Biochemist: The target is the toxin RelE: MNDVFLLDSFKHDAKRLIKKYRSLKHELEAFISETESKGAQGVALGGGLFKARLAVRSKGKGKSGGMRIVSYQEIILASENNVIYLVAIYDKSEVSSIDSKHINQILKNFGAR

The starting nanobody, numbered sequentially like the target, is: QWQLVESGGGLVQAGGSLRLSCTASGFTFSDYTMGWYRQTAGNEREWVAWILSGGGTNYADSVKGRFTISRDNAKNTVYLQMNSLKPEDTAVYYCTANNHVDFPGSARRYWGQGTPVTVSS

Modelled complex:
């Protein structure tokens, strides 16, 4: 079982993007549900970070041209649970790549670095 | 105050069927992702299925093709139809509810009290 938490940085960007892309709320519901049931999604970036592609129907592009979600997986050795934090969401049409310095600052402010 | 109440568990022979129900109150049911987990003694809870607010579903590999999750928003109820039951399906089954995209609220999982299912060989 995986517990999923949305960091304030993620919530801030998600609220803005949901206003821009009306279907995104539905894609996020599915993404979070899948993360809870099957664990962190996408490619491992190292340091517990993962980057997933998210297709957004109202955006009209496939996963490669859509959105990205960065997550951080914490393994709790004394627990049966994995904890996964959703750290960032960004639109590839607005940002070509996410700055690793920005991600590390978010994790540092959260206390994971 | 929210509540999740499971029912429909019991004793059934291998190959048989059961239908579990979970009735919810105290929140806007149609906004929530609903799910089922199960637990055997001495083990962690295992995910079984979820159904999104819009009706999309997914299943654990161990139950895919045998179990069907559904919801009736008018009755605030989620169901788990369990067919072709096996002894390894023996567990306490728990209903859950999450509203993952209520950003002022919490992405918390609410749990029912559980309904026991025993599948005899």
């Amino acid at each position: 079982m995986n517990d999923v938490f949305l960091l304030d940085s993620f919530k801030h960007d998600a609220k803005r993007l949901i206003k821009k892309y009306r279907s995104l709320k539905h894609e996020l519901e599915a993404f979070i549900s899948e993360t809870e049931s099957k664990g962190a999604q996408g490619v491992a970036l190292g340091g517990g970070l993962f980057k997933a592609r998210l297709a957004v129907r109202s955006k009209g592009k496939g996963k490669s041209g859509g959105m990205r979600i960065v997550s951080y997986q914490e393994i709790i050795l004394a627990s049966e649970n994995n904890v996964i934090y959703l750290v960032a969401i960004y639109d590839k049409s607005e940002v070509s790549s996410i700055d690793s310095k920005h991600i590390n600052q978010i994790l540092k402010n959260f206390g994971a670095r | 105050q929210w509540q999740l109440v499971e029912s429909g568990g019991g004793l059934v022979q291998a190959g048989g069927s059961l239908r579990l129900s979970c009735t919810a109150s105290g929140f806007t049911f149609s906004d929530y992702t609903m799910g089922w987990y199960r637990q055997t003694a001495g083990n962690e809870r295992e995910w079984v299925a979820w159904i999104l607010s819009g009706g999309g579903t997914n299943y654990a590999d161990s139950v895919k093709g045998r179990f069907t999750i559904s919801r009736d928003n008018a009755k605030n109820t989620v169901y788990l139809q369990m067919n072709s039951l096996k002894p390894e399906d023996t567990a306490v089954y728990y209903c859950t509810a999450n509203n993952h995209v209520d950003f002022p609220g919490s992405a918390r999982r609410y749990w029912g009290q559980g309904t026991p299912v025993t599948v005899s060989s």

Structural biologist: All structures and binding effects here are computed, so they are presumably sensible estimates rather than measurements.

Biochemist: What does W50L+N98L do?

Structural biologist: It is predicted to weaken binding. The binder's Trp50, in CDR2, rests against target Ser33 and Glu34 and hydrogen-bonds to Ser37 and the Ser33 backbone. Asn98, in CDR3, hydrogen-bonds to target Glu36. Leucine side chains cannot make such bonds, but the mutant has no reliable placement, so that explanation is an inference. The start remains our baseline.

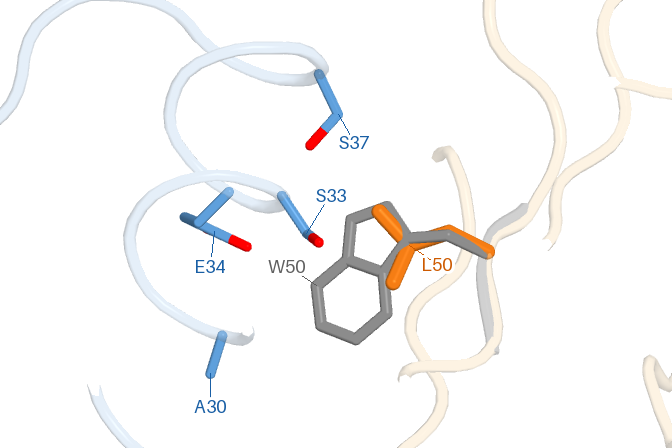
W50L overlaid on the baseline pose near target Ser33, Glu34 and Ser37, with the old side chain gray, the new orange and target residues blue. These views use one predicted model apiece and draw its polar contacts as dashes; only those that persist from model to model count as bonds in the text.

Biochemist: And N58K+R109K?

Structural biologist: That is predicted to strengthen binding greatly, and becomes the baseline. In CDR2, Lys58 replaces asparagine's hydrogen bond to target Glu34 with packing and a salt bridge. In CDR3, Lys109 keeps arginine's salt bridge to target Glu36, and His100 gains a hydrogen bond to target Ser33. Extra positive charge plausibly suits this acidic helix, though neither mutation is tested alone.

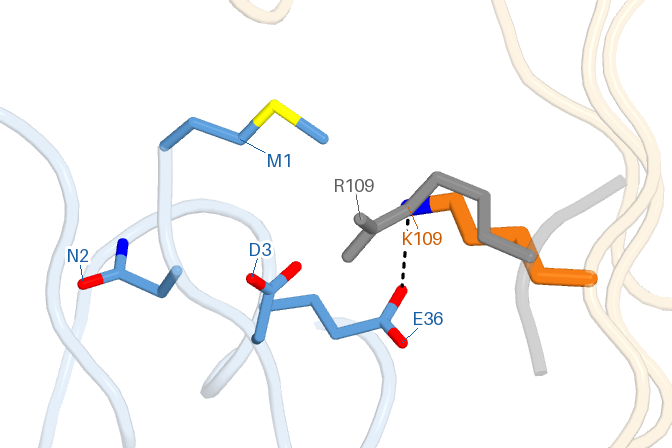
R109K with target Met1, Asn2, Asp3 and Glu36.

Biochemist: How about Y32T+L52I?

Structural biologist: Predicted binding weakens sharply. Tyr32, in CDR1, only grazes target Glu29, while Leu52, in CDR2, lies against Glu29 and Ala30. Both replacements branch close to the backbone and might fit poorly, but their contacts cannot be modelled confidently.

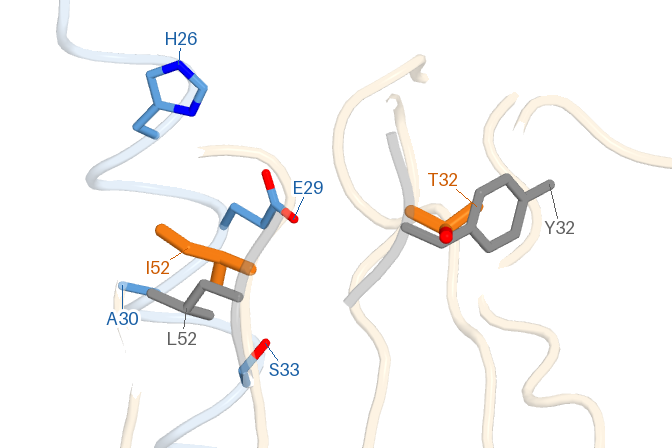
Y32T+L52I near target His26, Glu29, Ala30 and Ser33.

Biochemist: What happens with W50P+K109G?

Structural biologist: Binding is expected to be far weaker. The mutant's position is uncertain, but proline lacks the ring NH and broad surface that tryptophan offers target Ser33 and Ser37, and glycine cannot form a salt bridge with Glu36.

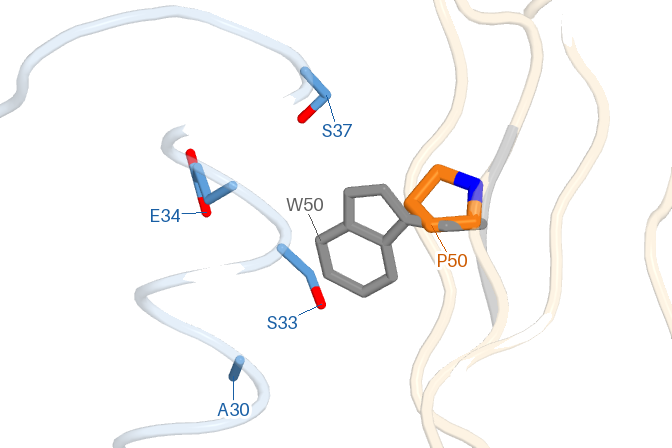
W50P overlaid on the baseline pose, beside target Ser33, Glu34 and Ser37.

Biochemist: And W50L+V101L?

Structural biologist: This mutant is predicted to weaken binding severely. It removes Trp50 and enlarges Val101, a CDR3 residue nestled against target Lys25 and Glu29. With no trustworthy complex, this pair alone cannot tell us which change matters.

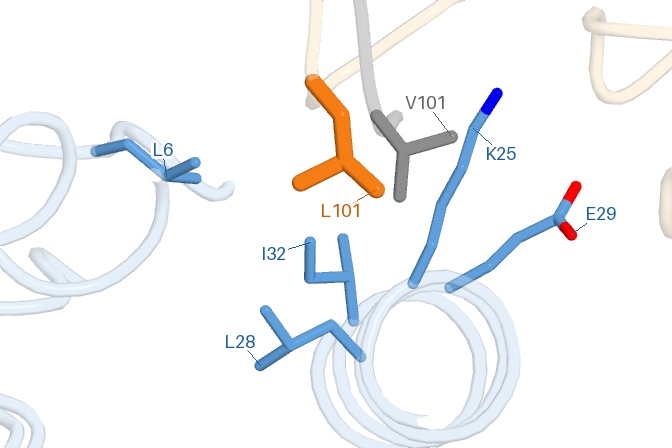
V101L among target Lys25, Leu28, Glu29 and Ile32.

Biochemist: What about P104E?

Structural biologist: It is predicted to strengthen binding, and joins the baseline. Pro104, in CDR3, has no consistent contact with the target, whereas glutamate forms a salt bridge with target Lys15. The gain probably comes from giving an idle loop position a charged partner.

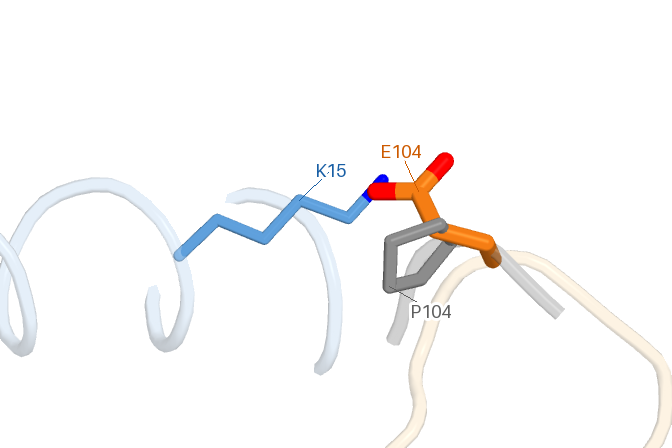
P104E beside target Lys15.

Biochemist: How does W50L+N98S fare?

Structural biologist: Much weaker binding is predicted. In this baseline the binder's Asn98 only brushes target Glu36, while Trp50 still bonds to Ser33 and Ser37. Losing tryptophan is therefore the likelier cause, although the mutations come together and the mutant cannot be placed reliably.

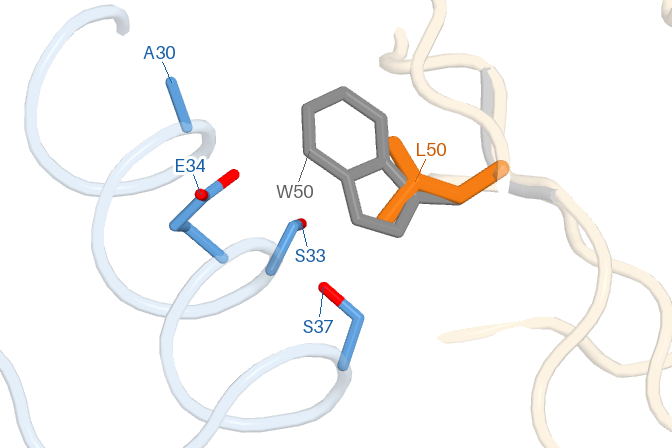
W50L superimposed on the baseline pose near target Ser33, Glu34 and Ser37.

Biochemist: And Y32V alone?

Structural biologist: It is predicted to weaken binding greatly. Tyrosine and valine both merely skim target Glu29. Elsewhere, the binder's His100 loses its hydrogen bond and packing with target Ser33, while framework Glu44 gains a hydrogen bond to the target's Glu80 backbone. The direct contacts don't explain the drop; perhaps Tyr32 supports the neighbouring binder loops.

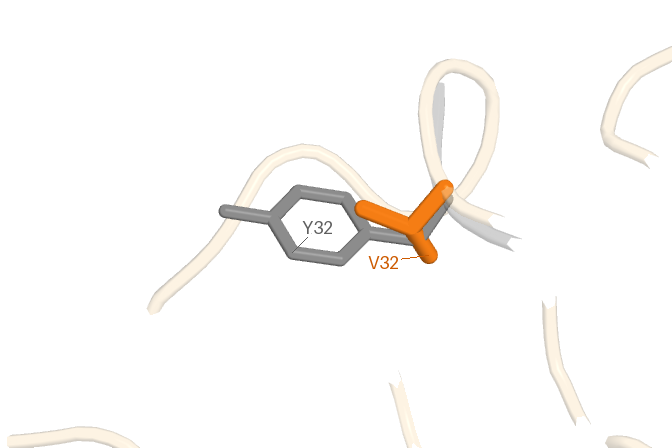
Y32V, with no target residue close enough to draw.

Biochemist: What comes of N98L+K109G?

Structural biologist: Computed binding falls steeply. Both binder positions face target Glu36, Asn98 lightly and Lys109 through packing and a salt bridge. The mutant's arrangement is unresolved, but neither new side chain offers that carboxylate a polar partner.

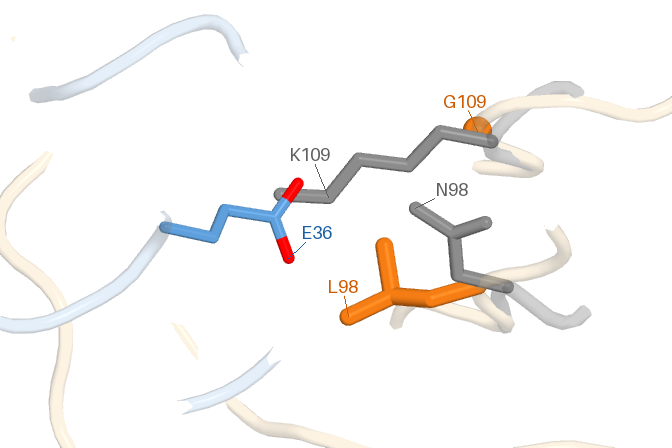
N98L+K109G overlaid on the baseline pose beside target Glu36.

Biochemist: And N98V+H100Y?

Structural biologist: The pair is predicted to weaken binding. Val98 loses asparagine's faint contact with target Glu36. Tyr100 preserves histidine's packing against target Ile32 and hydrogen bond to Glu36, but drops its contacts with Ser33. Those losses may outweigh a new hydrogen bond from framework Tyr37 to Glu36.

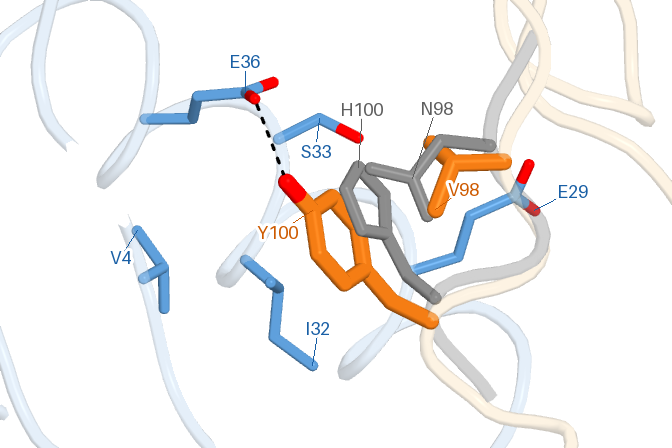
N98V+H100Y with target Ile32, Ser33 and Glu36.

Biochemist: What about W50Y+H100S?

Structural biologist: The prediction is a large loss of binding. The binder's Trp50 and His100 both meet target Ser33, and between them also reach Ile32, Glu36 and Ser37. Smaller side chains may leave this helix face poorly covered, though no dependable structure shows it.

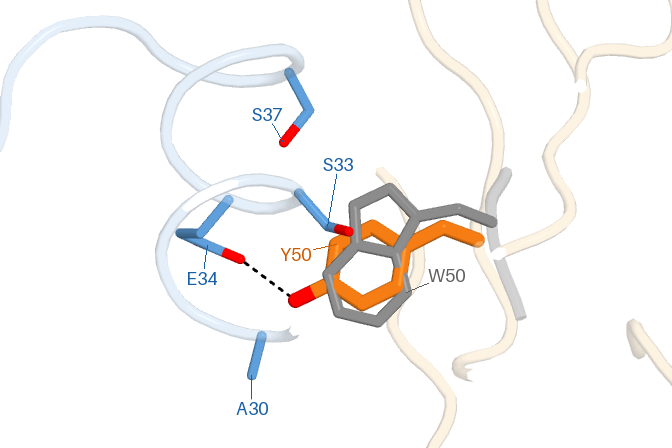
W50Y near target Ala30, Ser33, Glu34 and Ser37.

Biochemist: How does V101L+A107G turn out?

Structural biologist: It is predicted to strengthen binding, so both mutations enter the baseline. Leu101 keeps valine's contacts with target Lys25 and Leu28 but leaves Glu29, and the binder's His100 stops packing against target Ser33. Position 107, in CDR3, makes no lasting contact as either residue. Leucine may fit better, or glycine may relax the loop; the contacts don't decide it. This also suggests that W50L drives the loss in W50L+V101L.

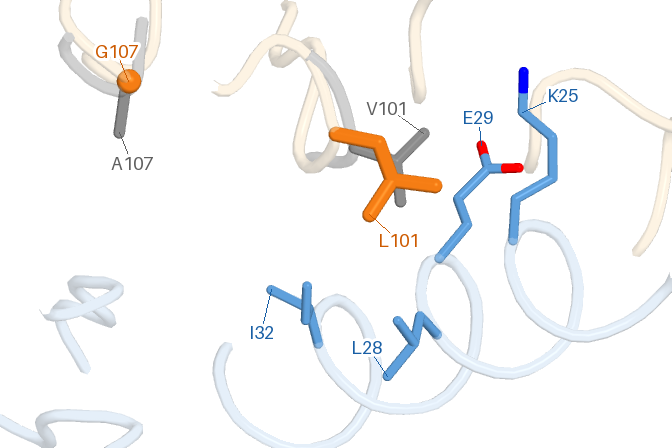
V101L+A107G with target Lys25, Leu28, Glu29 and Ile32.

Biochemist: And N98D?

Structural biologist: Binding is predicted to weaken. The binder's Asn98 hydrogen-bonds to target Glu36 in this baseline. Aspartate has almost the same shape, but replaces a donor with a negative charge beside that carboxylate, so repulsion is the likely cause.

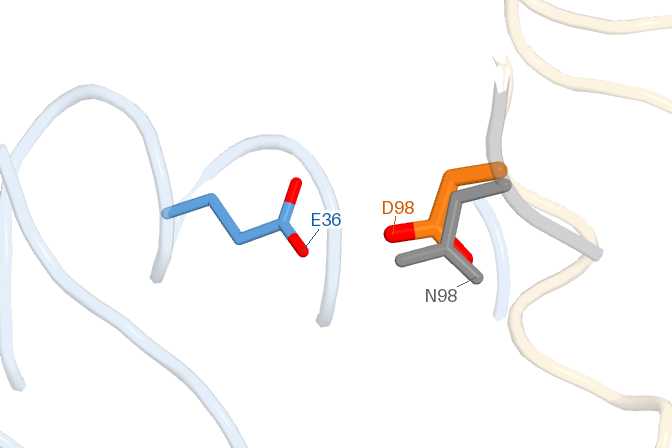
N98D beside target Glu36.

Biochemist: What does W50Y+L52F give?

Structural biologist: Far weaker binding, by prediction. These CDR2 residues lie along one target helix, Leu52 at Glu29 and Ala30, Trp50 at Ser33 and Ser37. Tyrosine may miss tryptophan's bonding geometry and phenylalanine may crowd the helix, but the mutant's placement is too uncertain to tell.

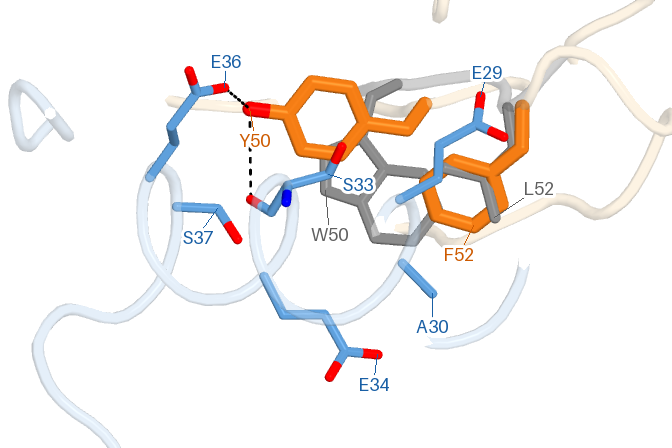
W50Y+L52F along target Glu29, Ala30, Ser33 and Ser37.

Biochemist: And W50L+H100R?

Structural biologist: It is predicted to weaken binding markedly. Arg100 stays against target Ile32 and forms a salt bridge with Glu36, but loses histidine's bond to Ser33. Leu50 makes only glancing contacts. The nanobody shifts, separating its Tyr37 from target Met1 and its Trp47 from Ser37, and breaking its Asn98 bond to Glu36. A new salt bridge apparently cannot offset that disruption.

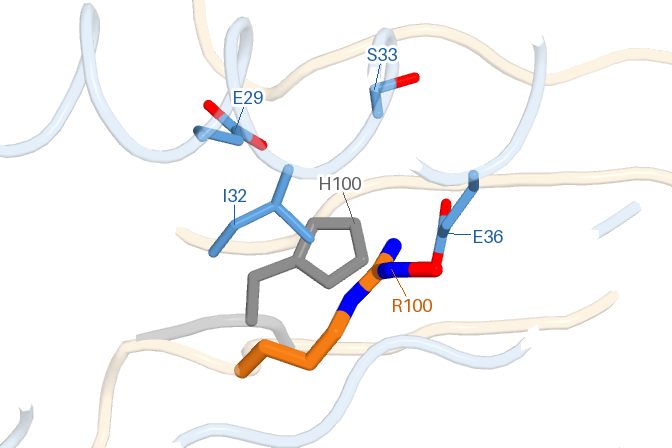
H100R with target Glu29, Ile32, Ser33 and Glu36.

Biochemist: How about N98Y?

Structural biologist: Predicted binding is essentially unchanged, so the baseline keeps Asn98. Tyrosine trades the hydrogen bond to target Glu36 for one to Ser33 and leans against both. The binder's His100 switches its bond the opposite way, which may balance the exchange. Added packing, His100 against target Leu6 and framework Arg45 against Met1, brings no evident benefit.

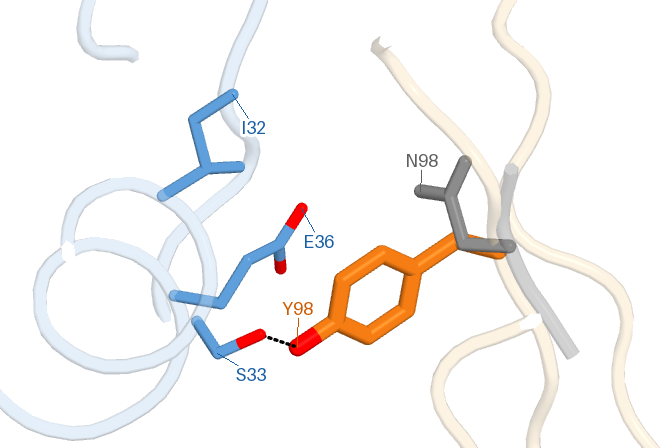
N98Y near target Ile32, Ser33 and Glu36.

Biochemist: And T33S+H100Y?

Structural biologist: That is predicted to weaken binding greatly. In CDR1, serine retains threonine's hydrogen bond to target Glu29. Tyr100 reaches target Val4 and bonds to Glu36 instead of the target's Ser33. Along CDR3, Asn98 loses its bond to target Glu36, Phe103 its contact with Ile18, and Glu104 its salt bridge with Lys15. The larger ring may displace the loop, though T33S could contribute.

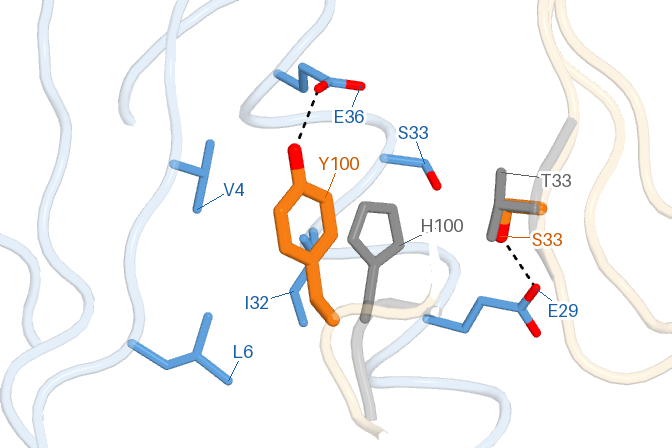
T33S+H100Y with target Val4, Glu29, Ile32, Ser33 and Glu36.

Biochemist: Which design comes out best overall?

Structural biologist: The one carrying N58K+V101L+P104E+A107G+R109K, with a confidently modelled interface and far stronger predicted binding than the start: QWQLVESGGGLVQAGGSLRLSCTASGFTFSDYTMGWYRQTAGNEREWVAWILSGGGTKYADSVKGRFTISRDNAKNTVYLQMNSLKPEDTAVYYCTANNHLDFEGSGRKYWGQGTPVTVSS

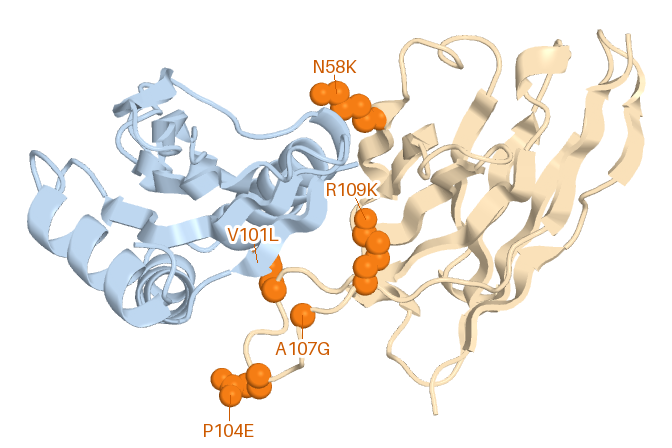
The final complex, with the target pale blue, the binder pale orange and side chains that differ from the start as orange spheres.

Biochemist: So what does this target want from a binder?

Structural biologist: The predictions favor hydrogen-bond donors and positive charges along its acidic helix: binder Thr33 and Ser53 at target Glu29, Lys58 at Glu34, and Asn98 and Lys109 at Glu36. On the same helix they favor binder Trp50 at Ser33 and Ser37, Leu52 at Ala30, and His100 at Ile32.

Beyond it, they favor hydrophobic CDR3 side chains, with Leu101 against target Lys25 and Leu28, and Phe103 among Leu6, Lys11, Ala14, Lys15 and Ile18. An acid at binder position 104 complements target Lys15. Framework aromatics complete the surface, Tyr37 and Trp111 at target Met1, and Trp47 at Ser37 and Lys38.

They argue against aspartate at binder position 98, and against replacing Tyr32 despite its slight contact. Every mutant that replaces Trp50, Leu52 or His100, or puts glycine at 109, also has weaker predicted binding, although each carries another mutation, so those individual preferences are less certain.